Scientist: The target is benzoyl-CoA oxygenase from an Acidobacteriota bacterium: MLVERELIHDPKSGTASLWSALREVMDPEVPVSLVDLGLIYDVRRLKGRVEVDLSFTATACPAMNFIQEDIRERLLAEPGIKEVSTQVVWEPPWTPDRISETGKKQLEGFGISL

The starting antibody Fv, numbered sequentially along each chain, with H: and L: marking heavy and light residues and target residues left unprefixed, is: VH: EVQLVESGGGLVQPGKSLKLSCEASGFSIRSSYMHWVRQAPGRGLESVAYISGFGSKTKYADAVKGRFTVSRDNAKNLLFLQMNILKSEDTAMYYCARIKQRSEYWGQGTMVTVSS VL: DIQMTQSPSSLPASLGDRVTINCQASQDIEKYLNWYQQKPGKAPKLLIYYASNLADGVPSRFSGSGSGRDSSFTISSLESEDIGSYYCQQVFSALFTFGPGTKLEIK

The structures and binding effects discussed here, however plausible, are only predictions, not measurements.

What happens with H:Phe54Leu, H:Ser56Gly and L:Tyr49Arg together?

Colleague: H:Phe54 lies against Glu29, Pro62, Ala63 and Phe66, H:Ser56 hydrogen-bonds to Glu29, and L:Tyr49 touches Glu24. Predicted affinity stays about the same, so the starting sequence remains the working design. The leucine keeps a backbone hydrogen bond to Glu29 but no longer reaches Ala63 or Phe66, and the other two positions lose steady contact. Those contacts may be dispensable, or opposing effects may cancel.

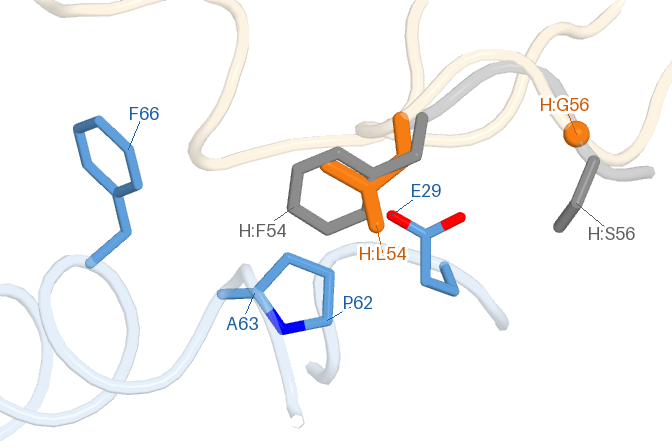
H:Phe54Leu and H:Ser56Gly are shown with old side chains in gray, new in orange, and the target's Glu29, Pro62, Ala63 and Phe66 in blue. Throughout, dashed lines are the polar contacts of just the one model drawn; the text counts only contacts that most of the models share.

Scientist: What about H:Lys59Tyr, L:Asn53Arg and L:Ala94Phe?

Colleague: H:Lys59 and L:Ala94 both rest on Phe110, while L:Asn53 grazes Glu24. This variant is predicted to bind far worse. Both new rings meet Phe110, and the arginine bonds to Ser20 and Glu24. However, H:Tyr50 loses its hold on Glu29 and Phe110, and H:Tyr33 loses its backbone hydrogen bond to Pro28. The added rings may crowd the space around Phe110.

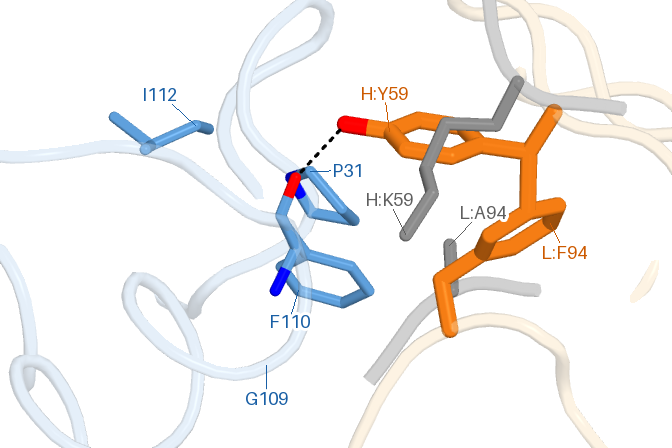
L:Ala94Phe and H:Lys59Tyr appear with Pro31, Gly109, Phe110 and Ile112.

Scientist: And H:Arg102Lys, L:Tyr49His and L:Phe92Leu?

Colleague: H:Arg102 forms a salt bridge with Glu24 and lies against Arg74, L:Tyr49 touches Glu24, and L:Phe92 covers Lys105 and Gln106. Predicted affinity falls sharply. The lysine loses the salt bridge yet stays near the positive Arg74, the histidine makes no steady contact, and the leucine keeps the old partners. The H:Tyr33 bond to Pro28 also goes. Losing attraction while keeping repulsion is a plausible cause, though no mutation is isolated.

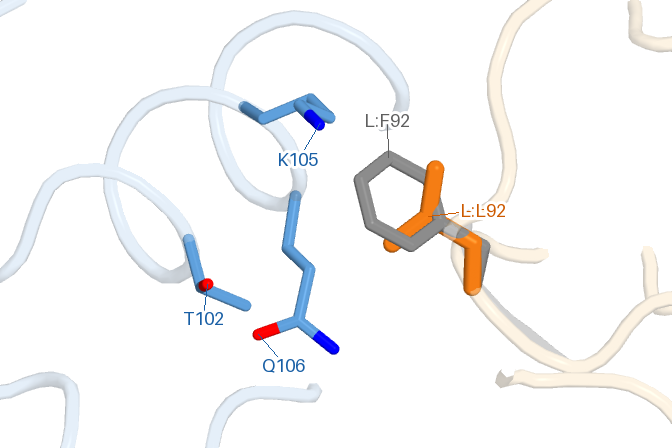
L:Phe92Leu is shown with Thr102, Lys105 and Gln106.

Scientist: How do H:Tyr33Gln, H:Lys57Ile and H:Gln101Met fare?

Colleague: Besides bonding to Pro28, H:Tyr33 nestles against Met26, Val30 and Pro31. H:Lys57 touches Phe110 and Ile112, and H:Gln101 skims Arg23, Glu24 and Met26. The variant is predicted to bind about as well, and is not kept. H:Gln33 retains Pro31 and bonds to the Asp27 backbone, the isoleucine makes only faint contact, and the methionine meets Glu24. A loss at one position could be hiding a gain at another.

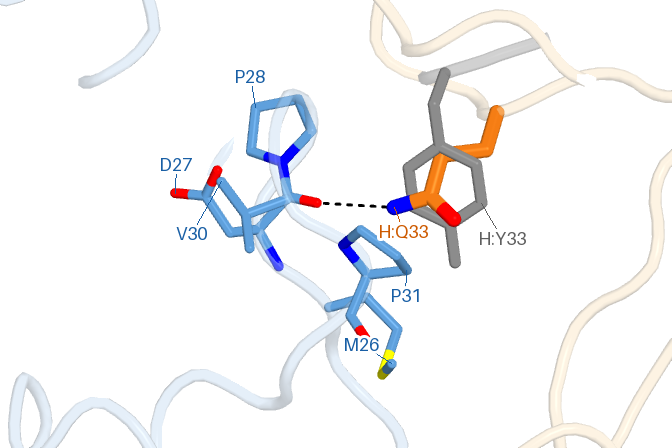
H:Tyr33Gln is shown with Met26, Asp27, Pro28, Val30 and Pro31.

Scientist: What does H:Ser31Lys do?

Colleague: H:Ser31, in the first heavy-chain binding loop, touches Phe66. The variant is predicted to bind more tightly and becomes the working design. Lysine keeps that contact and adds a salt bridge to Glu69. Its long carbon chain probably lets it lie along the ring while carrying a positive charge to an acid that serine cannot reach.

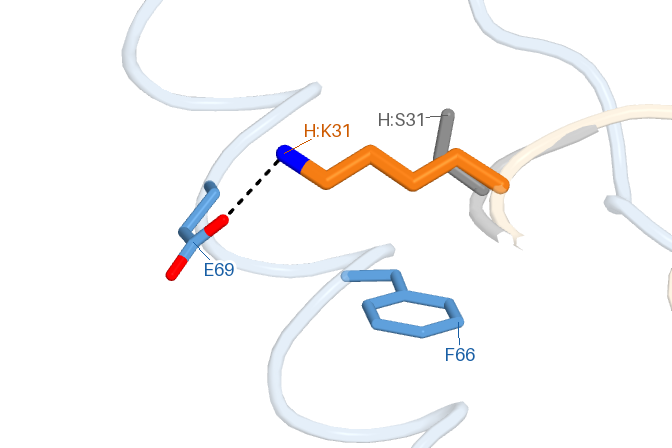
H:Ser31Lys appears beside Phe66 and Glu69.

Scientist: And H:Lys57Leu on top of that?

Colleague: H:Lys57, in the second heavy-chain loop, rests on Phe110 and Ile112. Predicted affinity rises, and the mutation is carried forward. Leucine only brushes Glu29, Val30 and Phe110, and L:Ser93 loses its hydrogen bonds to Gly109 and Phe110, so the contacts do not explain the gain. Perhaps it helps to remove a charge from beside a hydrophobic patch.

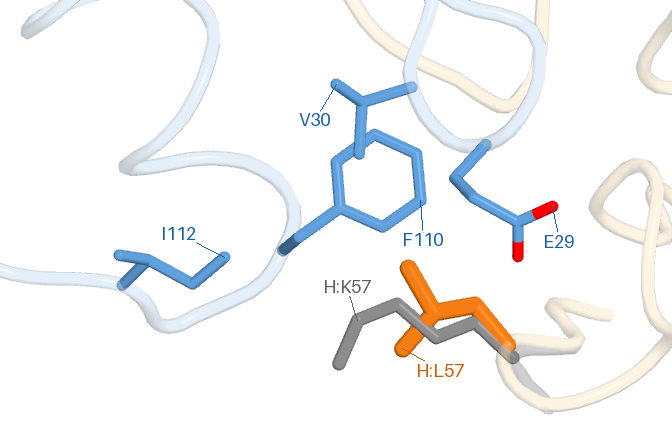
H:Lys57Leu is shown with Glu29, Val30, Phe110 and Ile112.

Scientist: What about H:Ser52Leu, in the same loop?

Colleague: H:Ser52 sits against Glu29 and hydrogen-bonds to it. This variant is expected to be a much weaker binder. Leucine touches Glu29 and Pro31 but has no hydroxyl to offer, and the bonds from H:Tyr33 and H:Tyr50 to the backbone of this target loop vanish too. The site seems to need a small polar residue that lets the loop settle in.

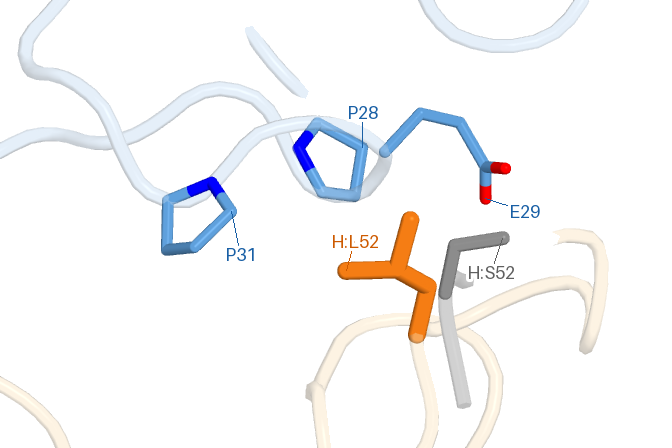
H:Ser52Leu appears with Pro28, Glu29 and Pro31.

Scientist: Suppose the mutations are H:Ser32Asn, H:Tyr33Phe and H:Leu57Ile.

Colleague: H:Ser32 grazes Pro28, H:Tyr33 holds Met26, Pro28, Val30 and Pro31, and H:Leu57 lightly meets Glu29, Val30 and Phe110. The variant is predicted to bind worse. The asparagine has no steady partner, the phenylalanine loses Val30 and the Pro28 bond, and the isoleucine reaches Ile112. Because the lost bond joins two backbones, the loop may have shifted, which either H:Ser32Asn or H:Tyr33Phe could cause.

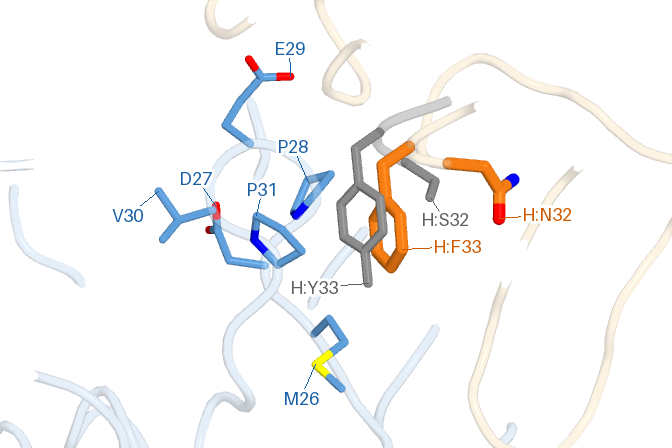
H:Tyr33Phe and H:Ser32Asn are shown with the target stretch from Met26 to Pro31.

Scientist: And H:Ser32Tyr, H:Phe54His and L:Tyr49Asp?

Colleague: In the working design, H:Phe54 lies against Glu29, Ala63 and Phe66, while H:Ser32 just reaches Pro28 and L:Tyr49 just reaches Glu24. Predicted affinity falls. The histidine adds a hydrogen bond to Glu29 but gives up Ala63 and Phe66, the new tyrosine still only grazes Pro28, and the aspartate has no steady contact. The H:Leu54 variant sheds Ala63 and Phe66 without a net penalty, so histidine's polarity or an acid near Glu24 may matter more.

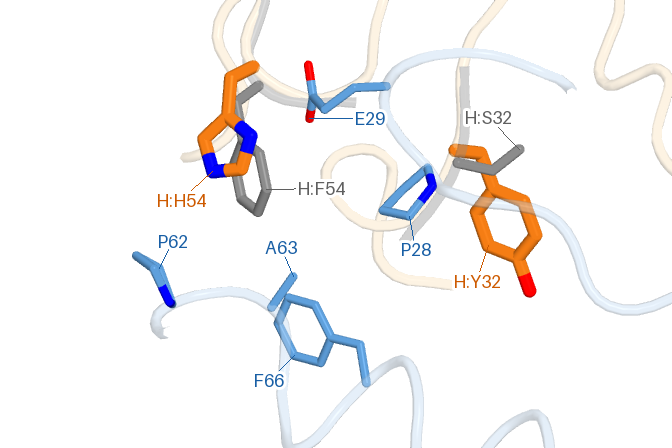
H:Phe54His and H:Ser32Tyr appear with Pro28, Glu29, Pro62, Ala63 and Phe66.

Scientist: What does L:Phe92Trp do by itself?

Colleague: L:Phe92, in the third light-chain loop, covers Lys105 and Gln106, and its backbone hydrogen-bonds to Gln106. The variant is predicted to bind far more weakly. Tryptophan extends the contact to Thr102 but loses that bond, suggesting that the larger ring pushes the backbone out of position.

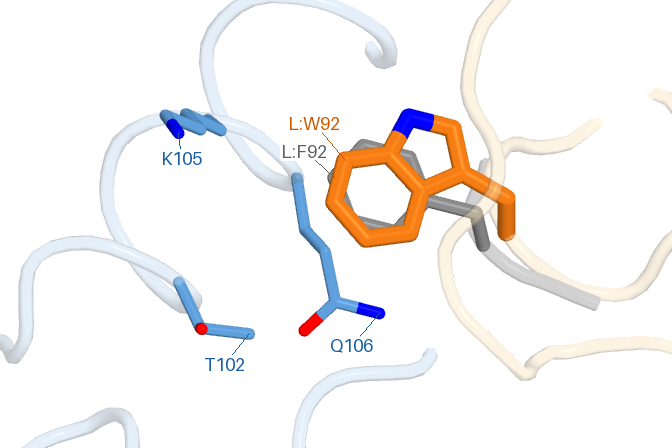
L:Phe92Trp is shown with Thr102, Lys105 and Gln106.

Scientist: How about L:Glu30Leu?

Colleague: L:Glu30 touches Thr102 and hydrogen-bonds to it. The result is expected to be a weaker binder. Leucine stays in contact, but its side chain cannot accept a hydrogen bond, which is the likely cost.

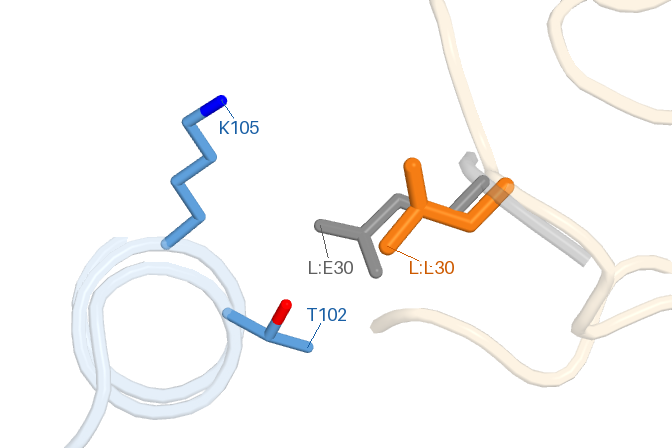
L:Glu30Leu appears with Thr102 and Lys105.

Scientist: What comes of H:Gly55Arg, L:Asn53Lys and L:Ser93Tyr?

Colleague: All three old residues make only glancing contact: H:Gly55 with Glu29, L:Asn53 with Glu24, and L:Ser93 with Gln106 and Gly109. The variant is predicted to bind better, so all three mutations join the working design. The arginine lies against Glu29 and bonds to it through its own backbone, although H:Ser56 loses its bond there. The lysine forms a salt bridge with Glu24, and the tyrosine settles onto Gln106 and Gly109. Firming up these marginal contacts probably helps, but the credit cannot be divided.

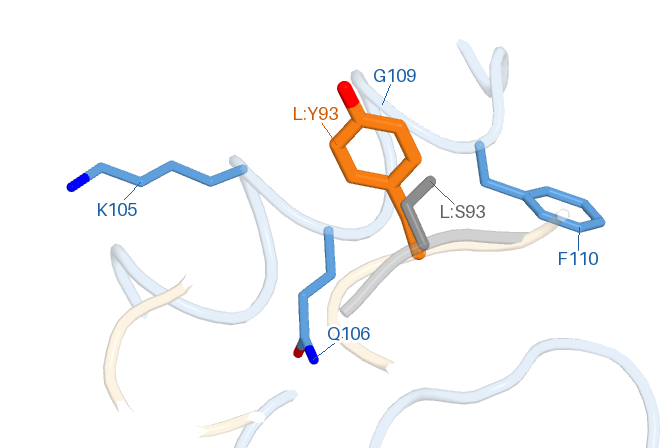
L:Ser93Tyr is shown with Lys105, Gln106, Gly109 and Phe110.

Scientist: And H:Tyr33Gln, this time alone?

Colleague: The tyrosine still meets Met26, Val30 and Pro31 and bonds to the Pro28 backbone. Predicted affinity falls. Glutamine bonds to the backbones of Asp27 and Val30, but of the old partners it keeps only Pro31, and the hydrogen bonds around Glu29 are disturbed. New polar bonds apparently cannot replace the ring's fit. In the earlier combination, another mutation may be offsetting this cost.

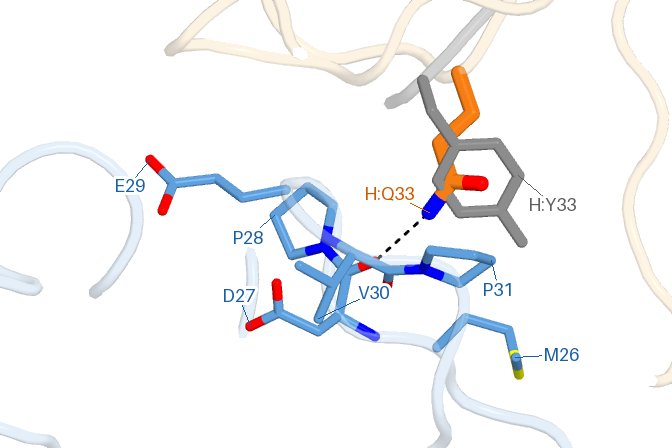
H:Tyr33Gln appears with the target stretch from Met26 to Pro31.

Scientist: What about H:Gly53Tyr?

Colleague: H:Gly53 uses its backbone to hydrogen-bond with Pro28 and Glu29. This variant is predicted to bind much worse. The tyrosine keeps the Pro28 bond and leans on that residue, but loses the Glu29 bond. H:Tyr50 loses its Glu29 bond too, and H:Tyr33 leaves Met26 and rearranges its bonds. There is probably no room for a ring without reseating the target loop.

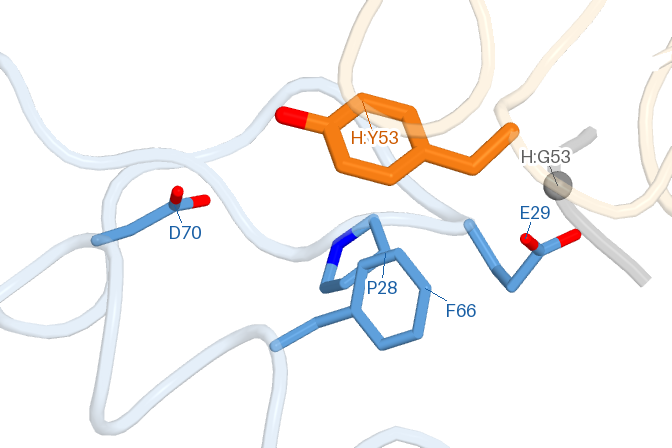
H:Gly53Tyr is shown with Pro28, Glu29, Phe66 and Asp70.

Scientist: How does H:Gln101Met do alone?

Colleague: H:Gln101, in the third heavy-chain loop, now rests on Met26. Predicted affinity is essentially unchanged, and the glutamine stays. Methionine keeps Met26 and adds Glu24, though a nonpolar contact with an acid probably offers little. This hints that H:Lys57Ile is what offsets H:Tyr33Gln in the earlier combination.

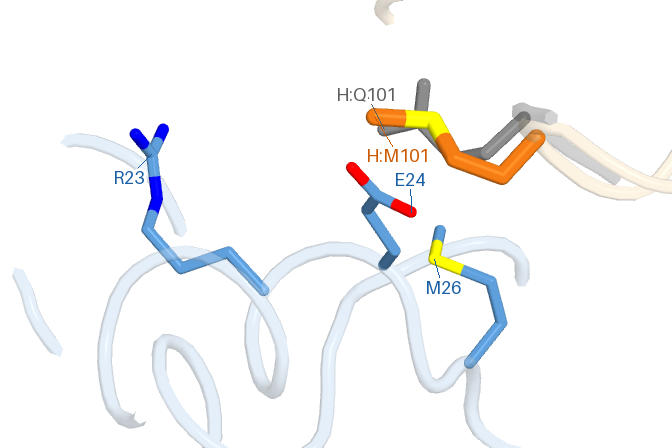
H:Gln101Met appears with Arg23, Glu24 and Met26.

Scientist: And L:Val91Thr?

Colleague: L:Val91 scarcely reaches Gln106. The variant is predicted to bind about as tightly, and is not adopted. Threonine is similarly remote, and H:Tyr33 loses its Met26 contact without evident cost. A swap of similar size with so little target contact probably changes little.

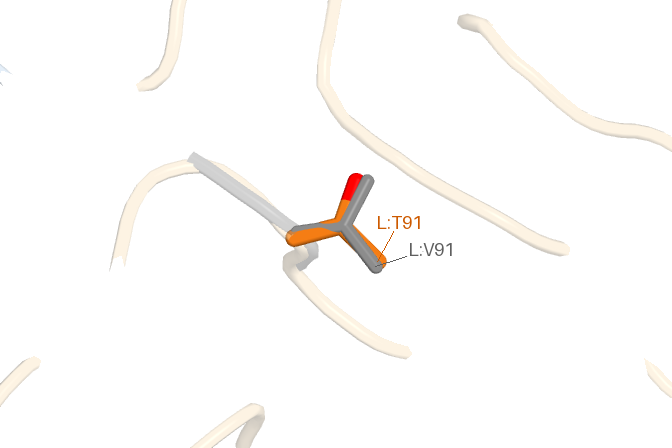
L:Val91Thr is shown with no target residue close enough to be drawn.

Scientist: Which design comes out best overall?

Colleague: The one carrying H:Ser31Lys, H:Gly55Arg, H:Lys57Leu, L:Asn53Lys and L:Ser93Tyr. It is predicted to bind far better than the starting antibody, and its interface is modelled with confidence. Its sequence is: VH: EVQLVESGGGLVQPGKSLKLSCEASGFSIRKSYMHWVRQAPGRGLESVAYISGFRSLTKYADAVKGRFTVSRDNAKNLLFLQMNILKSEDTAMYYCARIKQRSEYWGQGTMVTVSS VL: DIQMTQSPSSLPASLGDRVTINCQASQDIEKYLNWYQQKPGKAPKLLIYYASKLADGVPSRFSGSGSGRDSSFTISSLESEDIGSYYCQQVFYALFTFGPGTKLEIK

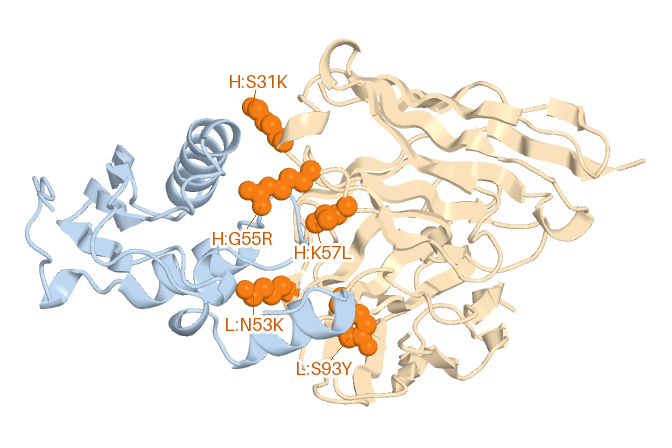
The whole final complex shows the target in pale blue and the binder in pale orange, with side chains that differ from the start as orange spheres.

Scientist: So what does this target want from a binder?

Colleague: The predictions favor a close fit around its loop from Met26 to Pro31. That means aromatic rings at H:Tyr33 and H:Tyr50, a small hydrogen-bonding side chain at H:Ser52, and glycine at H:53. Along Thr102 to Phe110, they favor a hydrogen-bond acceptor at L:Glu30 and phenylalanine over tryptophan at L:92, with leucine preferred to lysine at H:57.

Positive side chains meet the surrounding acids: H:Lys31 with Glu69, H:Lys100 with Asp70, and H:Arg102 and L:Lys53 with Glu24. Of these, only H:Lys31 is supported by a single mutation, while L:Lys53, H:Arg55 and L:Tyr93 are favored as a group.

The predictions argue against bulk at H:52 or H:53 and against losing the ring at H:33. Less certainly, they disfavor crowding Phe110 with extra rings or giving up the H:Arg102 salt bridge. Extra contact tends not to pay when it disrupts the hydrogen bonds that hold the backbone of Pro28 and Glu29.